The target is RNA 2',3'-cyclic phosphodiesterase from Legionella.

Target sequence: MTSIRAFWGIQLPQAANNKLAGFIRSLQTHLADTNIRWSVPENLHITLQFLKSIDKEDIPSLIFKVGQHVQGISAFPIQLGKIELFPSSHKPHVISLEVRVNQSLISLANRIGEGIVHAGYAIEQRPYRAHLTLGRLRQKEKVLLPQDLMWADRGDIPVEEICLWESRPSHQGSCYLLLHKERLASV

Starting minibinder sequence: QNTTVPDDDGDIVTSDDYALWWFNKKYFDEDSPLREESPRLSPEERRRLFEEFRREFFRRYPFFR

Computed backbone of the complex, before any changes:
């Protein structure tokens, strides 16, 4: 019996991904003397629900139950917000972009959570924090975010599908294996 | 107590750090409706406000405690 770490999330459309890749390169330049593991563009995502440990045998049932609970949810737009240090500027673990408050996104995350519980797994019982990770700090880094380097694009990013990924640790950070895509209903 | 809470990618932060993040979001974020009033609080007023917020936060989300 083999267990894996997994998450449900949103893969960014290519246009948004390309813009974010450019933004990350600009951050790398301004923060070149800080020890940061930057996200590779292929790994950019917004997590909806995290699964610390699931049995591989349960993956088909998990996909089915979550699919049932998100059935009928229509595609919707989201917007990215400001760059931030998480959990705080004096204890930074992560550099992320905020995802602007969006009730459709929160509802989607909650419905996925219901499907996970229906499949027999626990979910985290904390308020959903929508964000997009840009990079992770190694340890004891002081980071001063550039005031003149902000994510300014307020354009809509379509959410048209959700993905289930396995998260595998590696020496170079996490490696994500796509297990399933579920398309949302057309508007 | 400081129960550890994984972030959305599996990284771990303390429950106190998580509560503080939501406190700052509510009172000090640039989009907060309280943005104009909150910076005028004294350090002592901010500390008391956070202690009140923290108690309510863990009361509402008892999984952390």
């Amino acid at each position: 019996m083999t267990s894996i770490r997994a998450f449900w999330g949103i893969q960014l459309p290519q246009a948004a991904n390309n813009k974010l890749a450019g933004f990350i390169r600009s951050l790398q330049t301004h923060l070149a003397d800080t020890n940061i593991r930057w996200s590779v563009p292929e790994n950019l995502h917004i997590t909806l629900q995290f699964l610390k440990s699931i049995d591989k045998e349960d993956i088909p049932s998990l996909i089915f139950k979550v699919g049932q609970h998100v059935q009928g949810i229509s595609a919707f737009p989201i917007q990215l917000g400001k760059i931030e240090l998480f959990p705080s500027s004096h204890k930074p673990h992560v550099i992320s972009l905020e995802v602007r408050v969006n009730q459709s996104l929160i509802s989607l995350a909650n419905r996925i959570g219901e499907g996970i519980v229906h499949a027999g797994y626990a979910i985290e019982q904390r308020p959903y924090r929508a964000h997009l990770t840009l990079g992770r700090l190694r340890q004891k880094e002081k980071v001063l975010l550039p005031q003149d380097l902000m994510w300014a694009d307020r354009g809509d990013i379509p959410v048209e599908e959700i993905c289930l990924w396995e998260s595998r640790p590696s020496h170079q950070g996490s490696c994500y294996l796509l297990l399933h895509k579920e398309r949302l209903a057309s508007v | 107590q400081n129960t550890t809470v994984p972030d959305d990618d599996g990284d771990i932060v303390t429950s106190d750090d998580y509560a503080l993040w939501w406190f700052n979001k509510k009172y000090f974020d640039e989009d907060s409706p309280l943005r104009e009033e909150s910076p005028r609080l004294s350090p002592e007023e901010r500390r008391r406000l956070f202690e009140e917020f923290r108690r309510e936060f863990f009361r509402r989300y008892p999984f952390f405690r």

All structures and binding outcomes described here are computed predictions, and none has been measured.

## Step 1: W21F

Trp21, in the binder's first helix, rests against target Glu84, Phe86, Pro87 and Arg129. With phenylalanine, the score is level with that of the starting design, which remains the reference. The smaller ring keeps these partners except Pro87, and binder Lys25 gains a salt bridge to Glu84, so losses and gains may cancel.

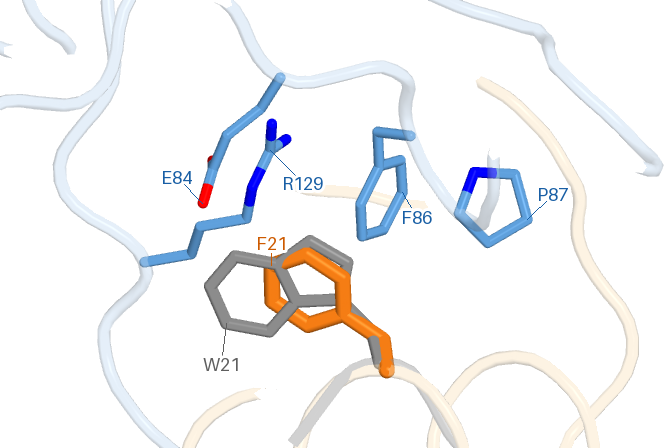
W21F beside target Glu84, Phe86, Pro87 and Arg129, with the old side chain gray, the new one orange and target residues blue. The close-ups each come from a single predicted structure, whose polar contacts are dashed; a bond that most other predictions lack is treated as absent in the text.

## Step 2: D17N

Asp17, in the same helix, touches target Pro87 and forms a salt bridge with Lys91. The asparagine variant is inferior by the score and cannot be placed reliably on the target. Since the amide preserves size but removes charge, the attraction to Lys91 probably matters.

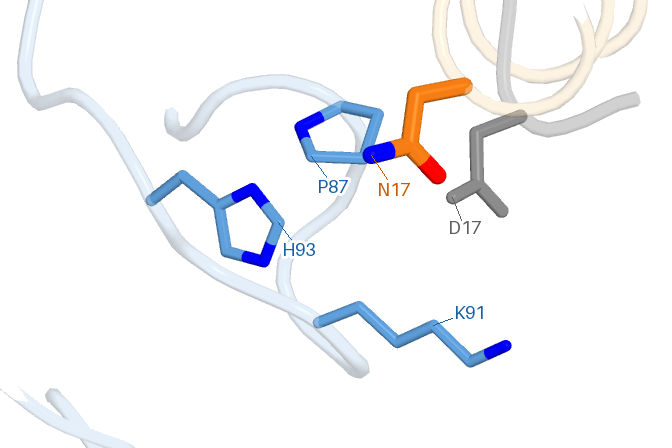
D17N with target Pro87, Lys91 and His93.

## Step 3: D8Y/D11F/W21D/K25R

Binder Asp8 contacts target Thr47 and His131, Asp11 pairs with Arg136, Trp21 covers the Phe86 patch, and Lys25 pairs with Glu98. By the score, the combination is far inferior, and its binding mode is uncertain. Losing two acids and an aromatic ring could all contribute, but their effects cannot be separated.

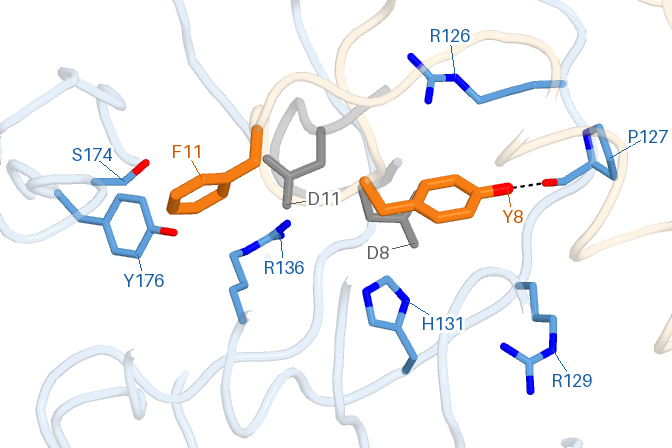
D8Y and D11F near target Arg126, His131, Arg136 and Tyr176.

## Step 4: D9N

Asp9, in the loop between the binder's strands, forms a salt bridge with target Arg136. The score is essentially unchanged. Asn9 hydrogen bonds to target His45 and Thr47 instead, which may offset the lost charge pair.

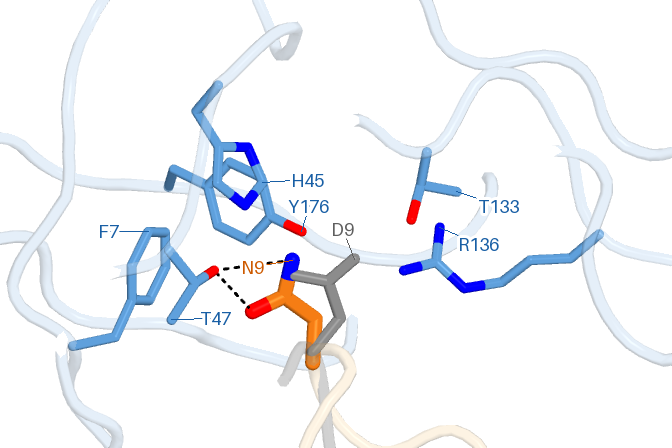
D9N with target His45, Thr47 and Arg136.

## Step 5: D8L

In the same binder loop, Asp8 touches target Thr47 and hydrogen bonds to His131. Leucine scores on a par with the reference. It makes no persistent target contact, suggesting that aspartate contributes little here.

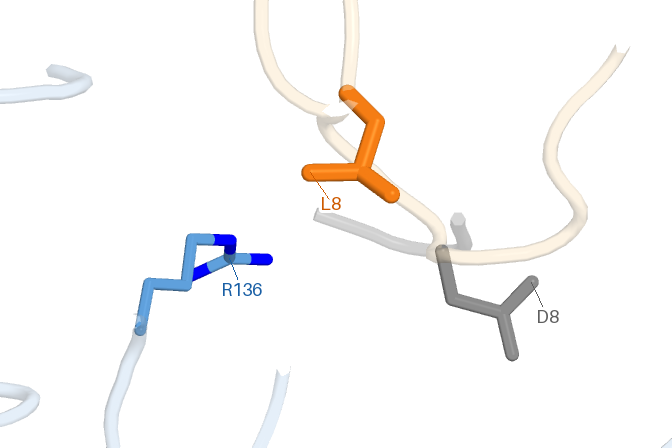
D8L near target Arg136, with the old binder superimposed on the new pose.

## Step 6: Y18E

Tyr18, in the binder's first helix, lies against target Phe86, Arg126 and Pro127 and hydrogen bonds to the Pro127 backbone. The score barely moves. Glu18 forms a salt bridge with Arg126, while binder Asp7, Asp8 and Asp9 gain polar contacts, perhaps compensating for the missing ring.

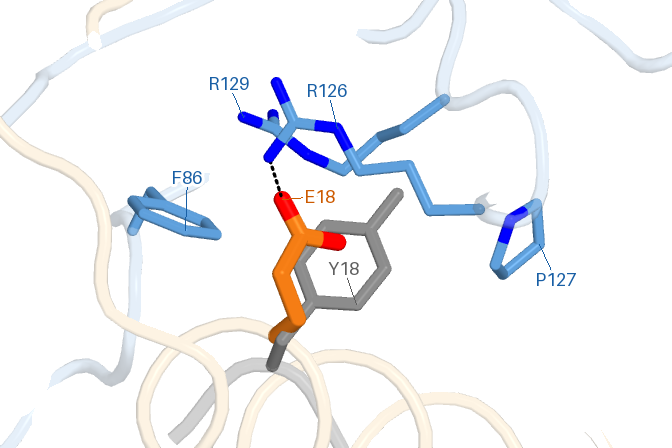
Y18E with target Phe86, Arg126, Pro127 and Arg129.

## Step 7: D7Y/D31E/Y61Q/F63Y

Binder Asp7 grazes target Val94 and Arg126, and Asp31 pairs with Arg100. Near the binder's C-terminus, Tyr61 contacts target Arg126 and Pro127, and Phe63 contacts Gln125. This variant is inferior by the score, with no dependable placement. Loss of the Tyr61 ring is one possible cause among several.

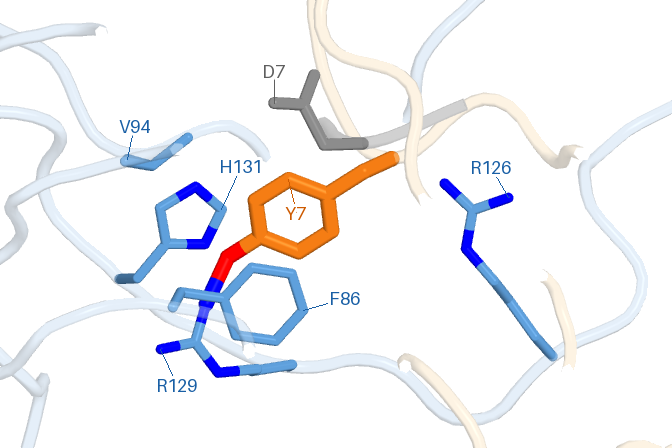
D7Y near target Val94, Arg126 and His131.

## Step 8: D17K

This substitution reverses the charge of binder Asp17, the partner of target Lys91. The result is far inferior by the score, and the model of the complex is unreliable. Lysine would be expected to repel Lys91. Together with D17N, this suggests that a neutral side chain loses an attraction and a positive one adds a further penalty.

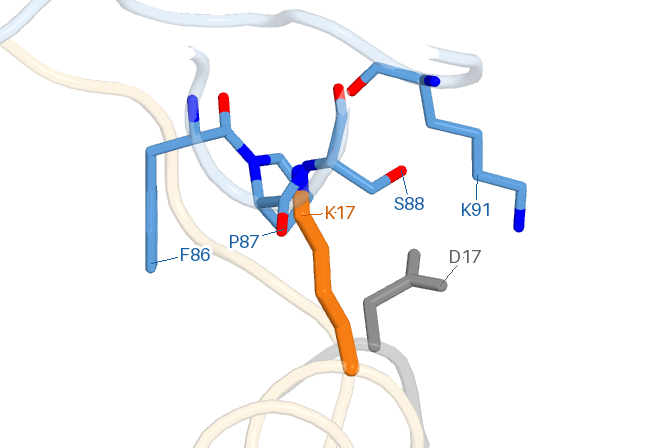
D17K near target Pro87 and Lys91, with the variant superimposed on the earlier design's pose.

## Step 9: E30D

Glu30, in the loop after the binder's first helix, only brushes target Lys82. Shortening it makes no appreciable difference to the score. Asp30 keeps the charge and the same marginal contact, consistent with a peripheral role.

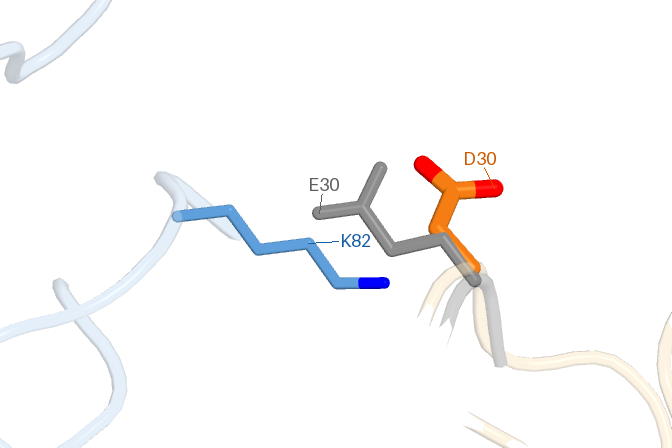
E30D beside target Lys82.

## Step 10: F63Q

Phe63, in the binder's tail, leans against target Gln125. The glutamine variant is superior by the score and becomes the reference. Gln63 hydrogen bonds to the Gln125 backbone, although binder Tyr18 loses its Arg126 contact and its hydrogen bond to Pro127. An amide probably suits this polar target loop better than a phenyl ring does.

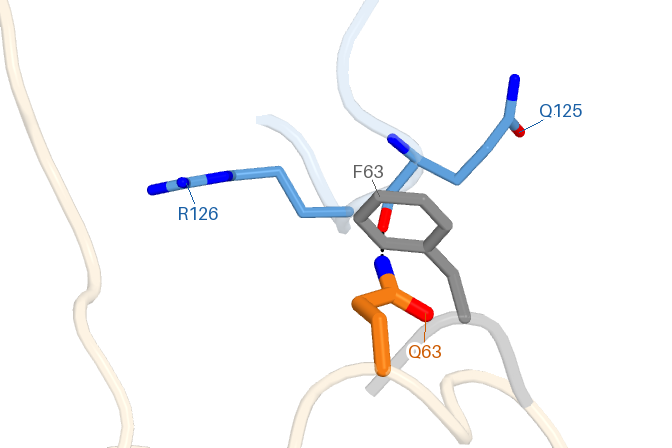
F63Q with target Gln125 and Arg126.

## Step 11: W21F

In the reference carrying F63Q, binder Trp21 touches target Glu84, Phe86, Pro87 and Arg129 and hydrogen bonds to Glu84. Phenylalanine is now superior by the score and is carried forward. The ring keeps all these neighbors, losing the hydrogen bond, while binder Lys25 gains a salt bridge to Glu84. Retaining Pro87 may explain the difference from step 1, showing how a substitution can depend on its background.

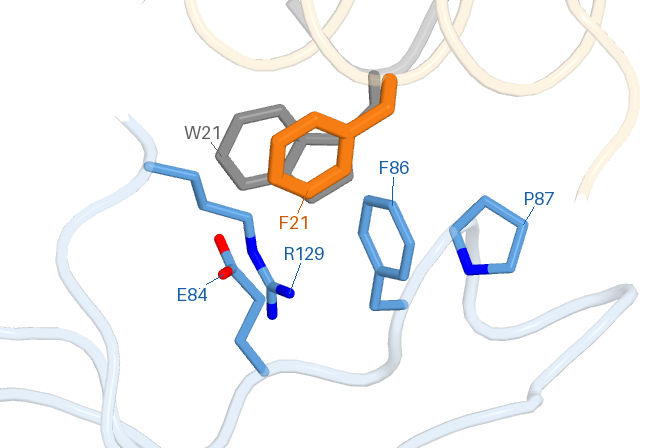
W21F with target Glu84, Phe86, Pro87 and Arg129.

## Step 12: D8Q/I12E/W22L/Q63S

Binder Asp8 now pairs with target Arg136, and Ile12 makes a backbone hydrogen bond to His93. Trp22 spans target Pro127, Tyr128 and Arg129, while Gln63 contacts Glu124 and Gln125. The score rates this set far inferior. Glu12 preserves the backbone bond, but Gln8 and Ser63 make only glancing contacts, and Leu22 reaches only Pro127. These losses plausibly add up, though none is isolated.

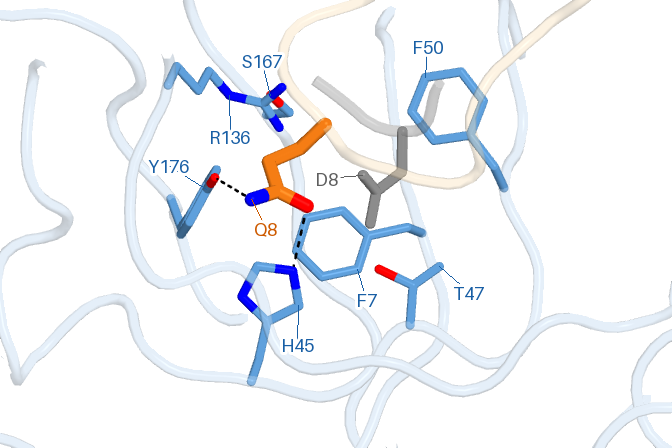
D8Q near target Thr47, Phe50 and Arg136.

## Step 13: P6E/D8E/I12E/P39R

Pro6, in the binder's first strand, grazes target Arg126. Binder Asp8 pairs with Arg136, Ile12 bonds to His93 through its backbone, and Pro39, in the second helix, has no lasting target contact. Superior by the score, this variant becomes the reference.

Glu6 forms salt bridges with target Arg5 and Lys52 and lies against Phe50. Glu8 reaches target Phe7 and Phe50 and hydrogen bonds to His45, Thr47 and the Ser167 backbone region. Glu12 keeps its backbone bond, and Arg39 stays clear of the target. The long acidic side chains at 6 and 8 likely suit this basic, polar site, although the gain belongs to the whole set.

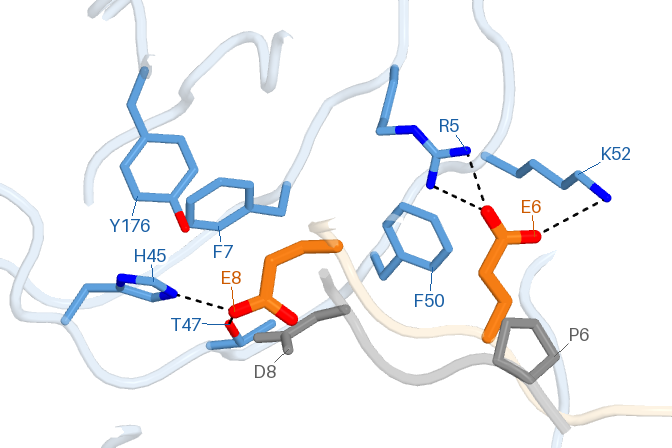
P6E and D8E with target Arg5, Phe7, His45, Thr47, Phe50 and Lys52.

## Step 14: T14S

Thr14, in the binder's second strand, makes no sustained contact with the target. Serine is equivalent by the score. It too stays out of the interface, so the missing methyl group appears unimportant.

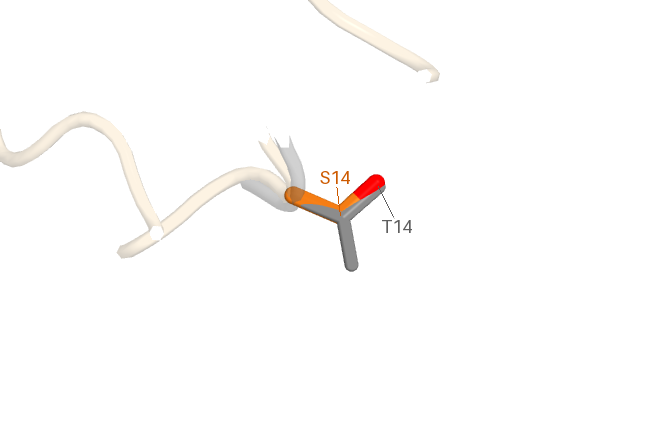
T14S, with no target residue close enough to be drawn.

## Step 15: D9Y/Y18V/D31P/Y61N

Binder Asp9 now pairs with target Arg136 and hydrogen bonds to Ser167, Ser174 and Tyr176. Tyr18 contacts target Phe86 and Pro127, Asp31 pairs with Lys82, and Tyr61 lies along Gln125, Arg126 and Pro127. The variant proves far inferior by the score. Tyr9 touches Arg136 and bonds to His45 but loses the aspartate's polar network. Val18 and Pro31 disengage, and Asn61 retains only Pro127. The penalty probably reflects combined losses across the interface.

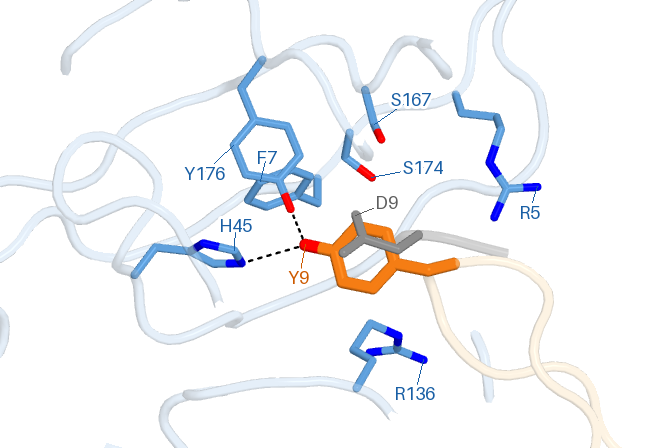
D9Y with target His45, Arg136, Ser167, Ser174 and Tyr176.

## Step 16: V5E/V13L/D17Y/D31Y

Binder Val5 skims target Arg126, and Val13 nestles against Phe86, Pro87 and His93. Binder Asp17 and Asp31 pair with target Lys91 and Lys82, respectively. By the score, this combination is far inferior, and no trustworthy arrangement emerges. Removing the charge at 17 fits the earlier results there, but the other substitutions may share responsibility.

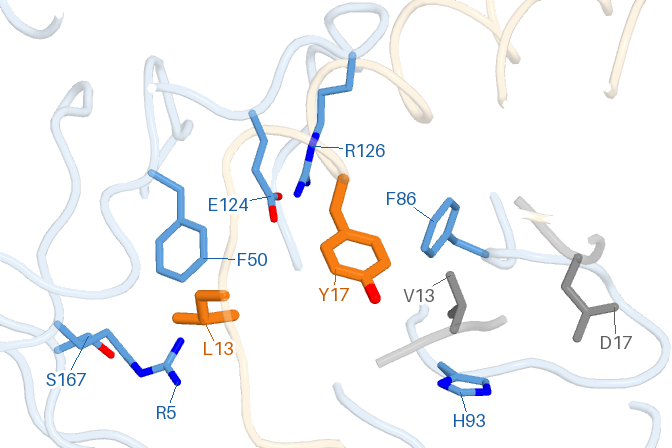
V13L and D17Y with target Phe86, His93 and Arg126, the variant superimposed on the earlier design's pose.

## Step 17: E30P

Binder Glu30 rests against target Lys82 without forming a salt bridge. Proline leaves the score about where it was, and the reference stands. Pro30 keeps the contact, suggesting that this loop position does not need a charge.

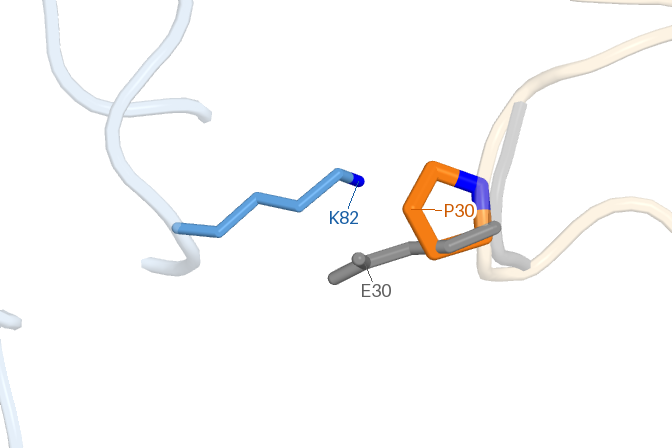
E30P beside target Lys82.

## Final design and target preferences

The best design is that of step 13, carrying P6E/D8E/I12E/W21F/P39R/F63Q. It is far superior to the start by the score, and its interface is predicted with confidence.

Final sequence: QNTTVEDEDGDEVTSDDYALFWFNKKYFDEDSPLREESRRLSPEERRRLFEEFRREFFRRYPQFR

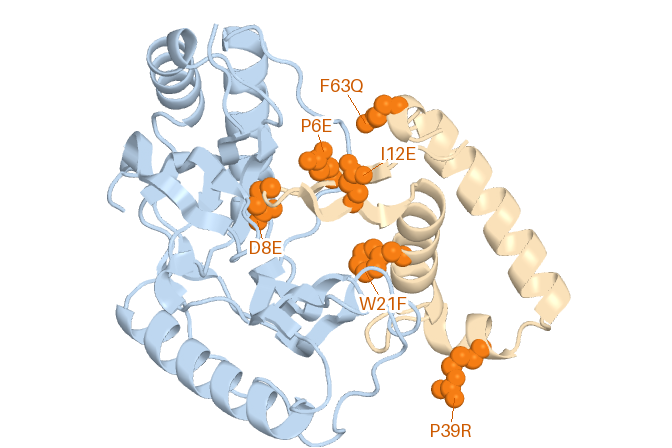
The final complex, with the target pale blue, the binder pale orange and side chains that differ from the start as orange spheres.

The predictions favor an acidic binder segment at positions 6 to 9, with Glu6 reaching target Arg5 and Lys52, Glu8 meeting His45 and Thr47, and Asp7 and Asp9 pairing with Arg136. The clearest single preference is for binder Asp17 opposite target Lys91, where both asparagine and lysine are unfavorable.

The favored design also covers target Phe86 and Pro87 with Val13 and Phe21, and surrounds Pro127 with the rings of Tyr18, Trp22, Phe57 and Tyr61. Evidence for these rings is less direct, and Tyr18 can give way to glutamate in the starting design. At binder position 63, glutamine is preferred to phenylalanine beside the target Gln125 backbone, while positions 14 and 30 tolerate the substitutions tried. The predictions argue against removing the negative charge at 17 or stripping several aromatic and acidic contacts at once.